Target, a nuclear transport factor 2 family protein from Shewanella: MPAEQQLAIQYVEAYTSHDFKTLKKFYTRESIFFDKTAGVEYKGERQIIAFLTRAYEGVLEYRLNIEHMFNNGAIIVIIGSYSLRGPGDQYGKPDKIIDIAVPGVTTLKFDMKTQRLIEHMDLMDYQTMADQLESQ

Starting minibinder, 81 residues: MSEEEEKKELKKKIVVVLKEIYGVDDDITDEEIEVMAEIIVDNPEYAEKFQELAANPNQETFKKFAKEIEKKAKEKLKKKQ

Co-folded model of the target and the binder:
């Protein structure tokens, strides 16, 4: 497994487990987090960690199911789905536990000298998520 | 939960929202954000407005609401020096 993919796996494990202590080691002041489908951008550790703290409050399970992974140098592409089970309050389902799996693509770019994240970008199939939520 | 514990929990939530809104290009420190949250939680009108805005979050609307409070927080910390 290429070193770039090994680093991406370490990052994704910290990211999906909400291990903020480990996750902070990847972020710099210039790190960018994009949800391109939602049109949301965060820059720097403070803003990214604050977003993740709010977005995943009370989440019971969160997992990236990797179907394909490849890289071109320090740019890694992950095709798969994010499984989430947790409070539905932020999904229009107050007082419920929801269970969703959102297909998508995540790309990561690292500075391989420092092993710090330059960019995390998501392209997510939120229509599939909406369809799942309608039946819950 | 006591009133004091409710204010403390609300302050924590306000701090998270403010840190999400104020990025690296904004001239505001973590300490200034903490003081802003304190001012919001201690003023019922600000706390009510915060909760209203949090229901339909929009970063520009939050920054407009927070602008006066940001100024107060900076002045308060400047006087402590």

The site on the target combined a helical stretch (R46, Q47, A50, F51, T53 and R54), the strand residues E41, Y42 and K43, and R29 in a loop. It was rich in positive charge, with some aromatic and aliphatic surface between the charges. The starting binder met it with the end of helix 1, the following loop and the beginning of helix 2. All structures and changes in binding described here came from computer prediction, and none was measured in the lab.

## Mutant 1: Y22W/D30E

Both swaps involved binder residues that held the target's R46: Y22, in the loop, through a backbone hydrogen bond, and D30, in helix 2, through a salt bridge. The mutant ranked far worse than the starting design.

No reliable binding pose emerged. The larger ring may have disturbed the loop, or the longer acid may have misplaced its charge, but the pair could not separate these possibilities.

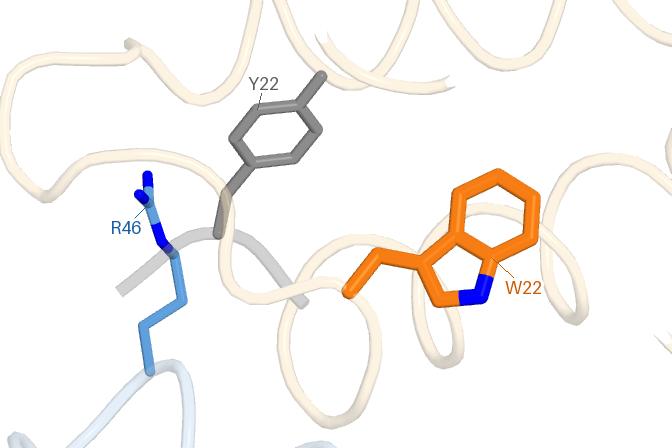
Y22W laid onto the earlier pose near target R46, with the old side chain in gray, the new one in orange and target residues in blue. These views use one predicted model apiece and draw its polar contacts as dashes; the discussion ignores those that don't recur across predictions.

## Mutant 2: E9K/I14V

These swaps reversed a charge and shortened a hydrophobic side chain in binder helix 1, where neither E9 nor I14 made steady contact with the target. Predicted affinity was higher, and the mutant became the working design.

K9 and V14 also stayed clear of the target, so the contacts did not explain the gain. An indirect effect on the binder's fold was possible, from either swap.

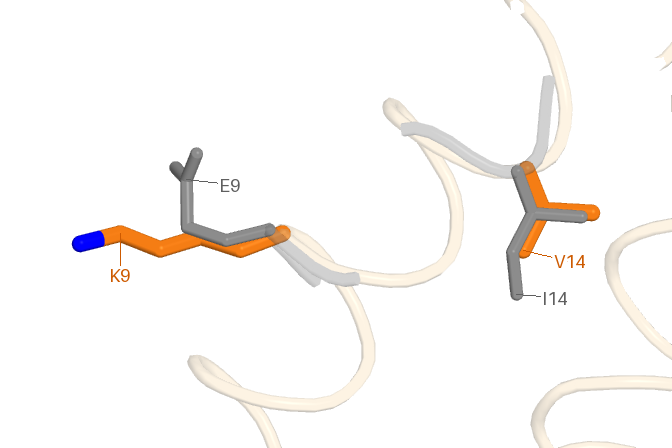
E9K/I14V, with no target residue close enough to be drawn.

## Mutant 3: Y22V

The binder's Y22, whose backbone bonded to target R46, was exchanged for a small, branched residue. Predicted affinity fell far below that of the working design.

The complex could not be modelled with confidence. Valine offers the same backbone groups as tyrosine, so the side chain probably mattered indirectly, perhaps by holding the loop in shape. That would also fit the earlier result with tryptophan.

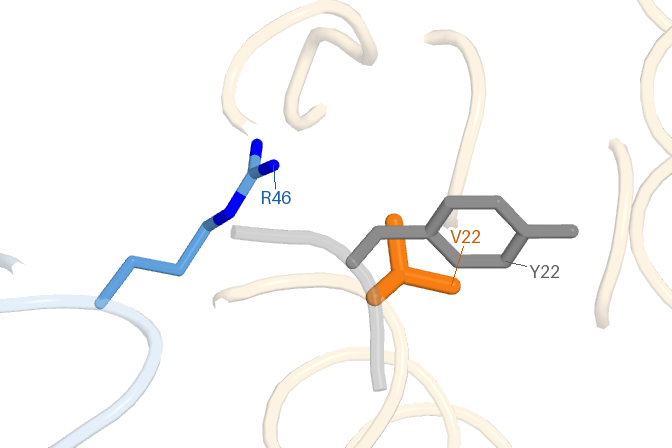
Y22V laid onto the earlier pose, beside target R46.

## Mutant 4: V16I/D30Y

In binder helix 1, V16 rested against the target's A50 and T53, while D30 paired with R46. Enlarging the first and making the second aromatic gave a mutant that ranked far worse.

Its placement on the target was uncertain. Tyrosine cannot form a salt bridge, which made D30Y a plausible cause, although V16I had not been ruled out.

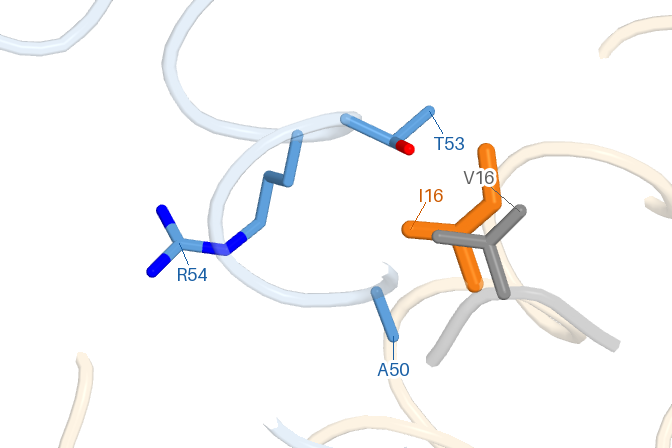
V16I with target A50, T53 and R54.

## Mutant 5: K19H/E20R

The binder's K19 lay against target R46. Its neighbor in helix 1, E20, packed against Y42, A50, F51 and R54, hydrogen-bonded to Y42, formed a salt bridge with R54 and bonded to Q47 through its backbone. With both replaced, predicted affinity was much lower.

There was no dependable pose to inspect. Arginine would bring a positive charge to where an acid had paired with R54, a likely source of repulsion. Any contribution from K19H remained unknown.

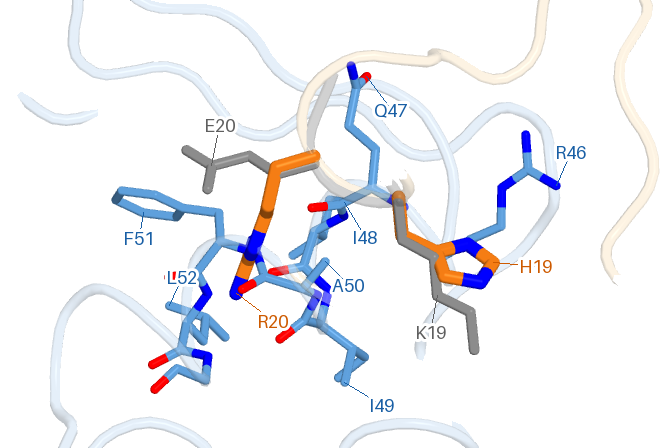
K19H/E20R laid onto the earlier pose, with target residues including R46, Q47, A50 and F51.

## Mutant 6: V16L/D30W

Leucine replaced the binder valine that touched target A50 and T53, and tryptophan replaced the aspartate paired with R46. This combination ranked far below the working design.

The prediction settled on no convincing complex. As in mutant 4, an aromatic ring had removed the charge facing R46, though again a second swap clouded the interpretation.

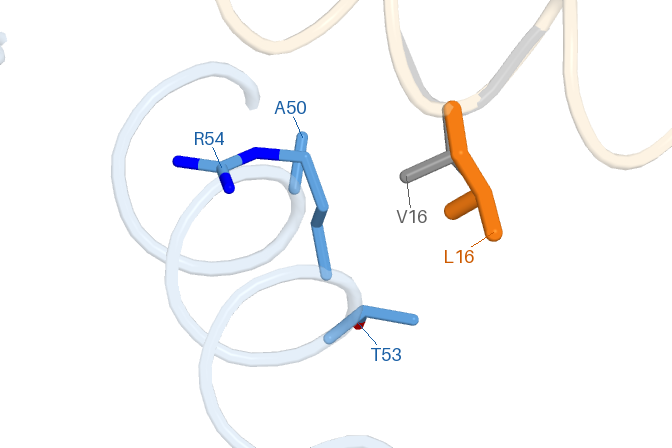
V16L laid onto the earlier pose, near target A50, T53 and R54.

## Mutant 7: V16G/I28V

One swap removed the binder side chain resting on target A50 and T53. The other shortened I28, a loop residue whose backbone bonded to R46. Predicted affinity was about the same, and the working design was kept.

G16 only grazed A50, and binder E20 lost its packing there too, while V28 preserved the backbone bond. Either the packing at position 16 contributed little, or I28V made up for its loss.

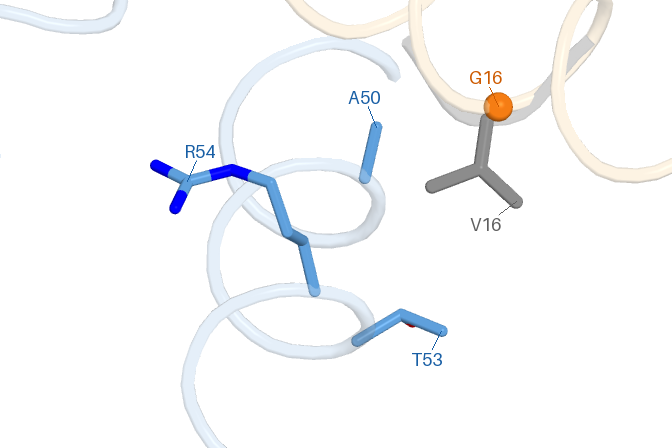
V16G with target A50, T53 and R54.

## Mutant 8: V16Q/V24D

Two binder valines became polar: V16, against target A50 and T53, and V24, which sat in the loop against R29 and K43. The mutant ranked worse.

Q16 hydrogen-bonded to the backbone of A50 and packed against A50 and R54. D24 left K43, lay against R29 and G44, and bonded to the backbones of E45 and R46, while its own backbone bonded to R29. Elsewhere in the binder, G23 gained a backbone bond to R46, and D25 gained a salt bridge with R29 but came close to the target's like-charged E30. That repulsion, or the cost of taking polar groups out of water, may have outweighed the new bonds.

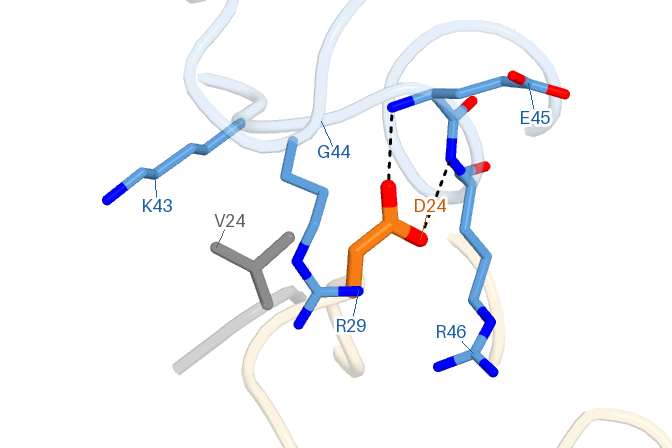
V24D with target R29, K43, G44, E45 and R46.

## Mutant 9: E6K/I28V

The binder's E6, in helix 1, had no steady target contact, and I28 bonded to target R46 through its backbone. The pair of swaps ranked better and was carried into the working design.

K6 made no lasting contact either, and V28 kept the same bond. The interface therefore offered no clear explanation, and neither swap could be credited alone.

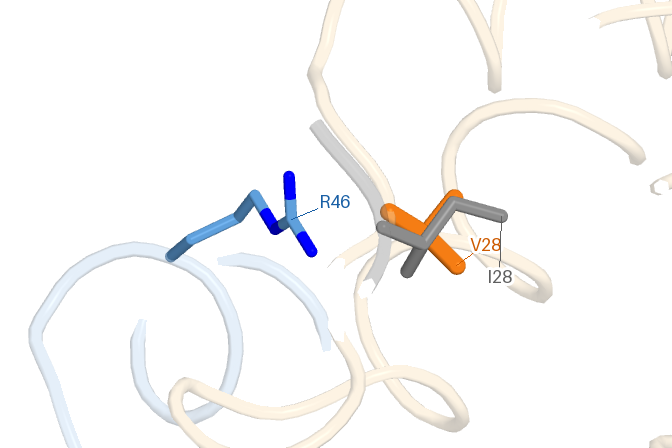
I28V beside target R46.

## Mutant 10: V24P

Proline replaced the binder's loop valine that leaned on target R29 and K43. Predicted affinity rose, making this the new working design.

P24 retained that packing and added a hydrogen bond from its backbone to R29. Proline restricts backbone motion, so it may have steadied the loop while still offering a compact nonpolar surface to the long target side chains. D24 had made a backbone bond to R29 too, in a mutant that ranked worse, so the bond alone did not guarantee a gain.

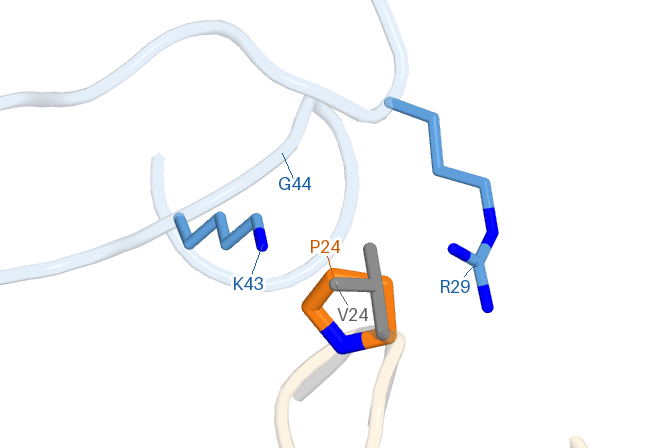
V24P with target R29, K43 and G44.

## Mutant 11: P24R/I33V

The binder's P24 packed against target R29 and K43 and bonded to R29, whereas I33, in helix 2, by now only brushed R46. Swapping both left predicted affinity far lower.

No trustworthy pose was found. Arginine would loosen the loop and add a positive charge beside two others, which seemed the likelier problem. I33V could also have altered the binder's own packing.

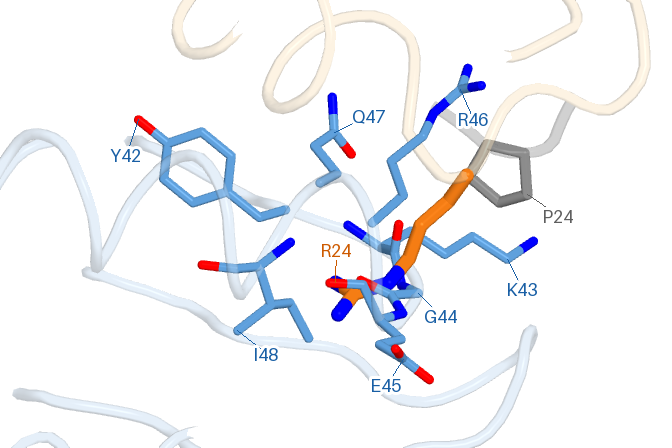
P24R laid onto the earlier pose, with target residues Y42 through I48.

## Mutant 12: V16I/G23Q

This mutant enlarged binder V16, against target A50 and T53, and added a side chain at G23, a loop residue in only light contact with R46 and Q47. It ranked worse than the working design.

I16 extended its packing to R54, binder I33 settled against R46, and Q23 remained at the margin. However, the binder lost the packing of E20 on A50, the backbone bond from Y22 to R46 and a salt bridge that D25 had been making with K43. Glycine permits backbone angles that other residues resist, so its replacement may have distorted the loop.

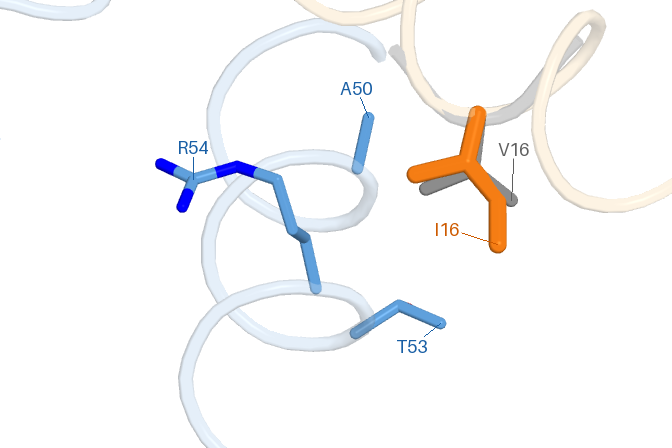
V16I with target A50, T53 and R54.

## Mutant 13: V16F/Q59H

Phenylalanine went into binder position 16, facing target A50 and T53. Histidine replaced Q59, in helix 4, which hydrogen-bonded to the backbone of target E41. Predicted affinity dropped steeply.

The model could not place this binder reliably. The phenyl ring may have crowded the target helix, or histidine may have failed to reach E41.

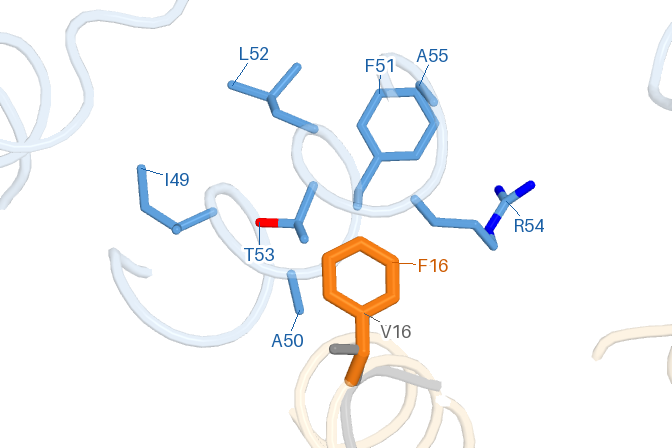
V16F laid onto the earlier pose, with target residues including A50, T53 and R54.

## Mutant 14: D30E/Q59K

The binder's D30 formed the salt bridge with target R46, and Q59 bonded to the backbone of E41. Lengthening the acid and introducing lysine produced a mutant that ranked worse.

K59 kept the bond to E41 and added packing against Y42. E30 still touched R46 but no longer formed the salt bridge, and binder P24 lost its packing on R29. Side-chain length therefore seemed to matter at position 30 as well as charge, although Q59K may have shared in the decline.

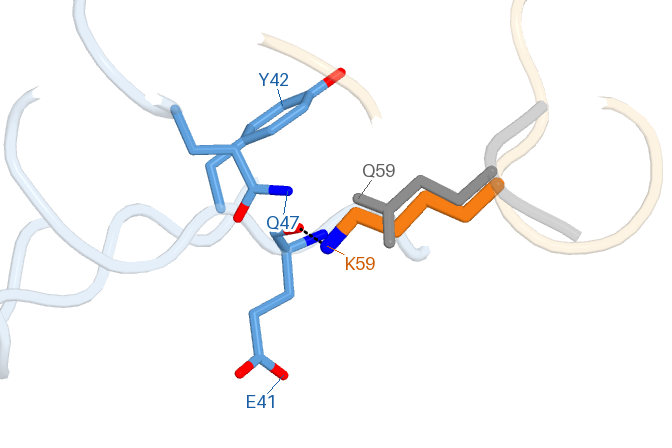
Q59K with target E41, Y42 and Q47.

## Mutant 15: V28A/D30S

Two binder residues holding target R46 were made smaller: V28, which used its backbone, and D30, which used its charge. The result was a far lower predicted affinity.

The pose became uncertain. Serine could not replace the salt bridge, consistent with every other mutant at position 30, and alanine may also have given the loop less support.

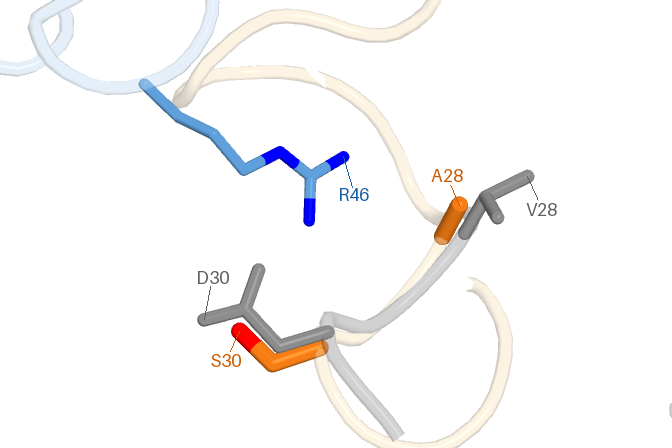
V28A/D30S laid onto the earlier pose, beside target R46.

## Mutant 16: V16I

Here the binder valine against target A50 and T53 became isoleucine with no accompanying swap. The ranking was essentially unchanged, and the working design kept its valine.

I16 packed against the same residues, so the extra carbon appeared to be tolerated without adding anything. This pointed to G23Q as the likely liability in mutant 12 and, less directly because the background differed, to D30Y in mutant 4.

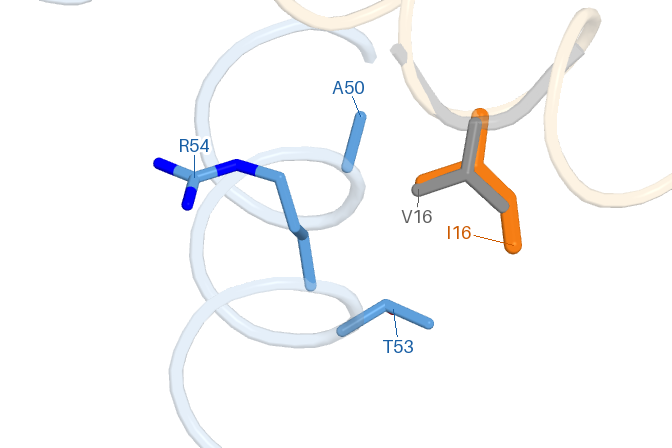
V16I with target A50, T53 and R54.

## Mutant 17: E20N

The binder's E20 lay among target Y42, A50, F51 and R54, with bonds to Y42, Q47 and R54. With asparagine in its place, the mutant ranked far worse.

No credible pose remained. Asparagine is shorter and uncharged, so it could not form the salt bridge with R54 and probably fell short of Y42. Together with the arginine mutant, this suggested a need for a negative charge with glutamate's reach.

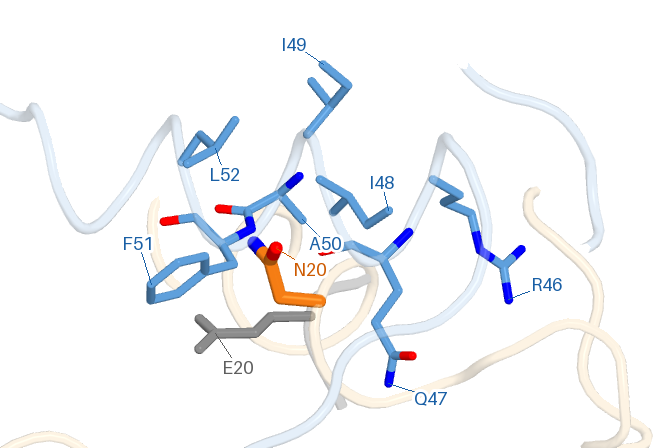
E20N laid onto the earlier pose, with target residues including Q47, A50 and F51.

## What the predictions favor

The best design overall was mutant 10, which carried E6K/E9K/I14V/V24P/I28V. It ranked far better than the start and had a confidently predicted interface.

Final sequence: MSEEEKKKKLKKKVVVVLKEIYGPDDDVTDEEIEVMAEIIVDNPEYAEKFQELAANPNQETFKKFAKEIEKKAKEKLKKKQ

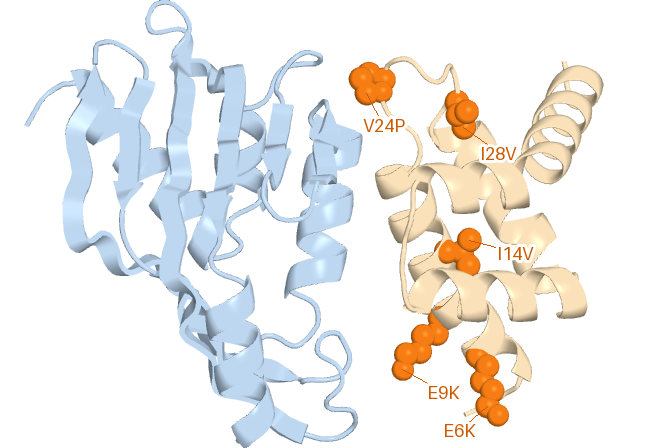
The final complex, with the target in pale blue, the binder in pale orange and side chains that differ from the start as orange spheres.

The predictions favored a binder that met this target's positive charges with well-placed acids. Glutamate at binder position 20 paired with R54 and bonded to Y42. Aspartate at 30 paired with R46, and every mutant that replaced it ranked worse, though always alongside another swap. D25 formed salt bridges with R29 and K43 but was never varied.

Backbone hydrogen bonds carried much of the rest, running from binder positions 20 and 21 to target Q47, from 22 and 28 to R46, and from 24 to R29. The favored loop had tyrosine at 22, glycine at 23, proline at 24 and valine at 28. Around it, binder K19 packed against R46, P57 against R54, and Q59 bonded to the backbone of E41. Position 16, facing A50 and T53, accepted valine or isoleucine about equally. The swaps at 6, 9 and 14 came with gains that contacts did not explain.

The changes to avoid, by these predictions, were removing or resizing the acids at 20 and 30, replacing Y22 or G23, putting a charge at 24 and, more tentatively, placing a bulky ring at 16.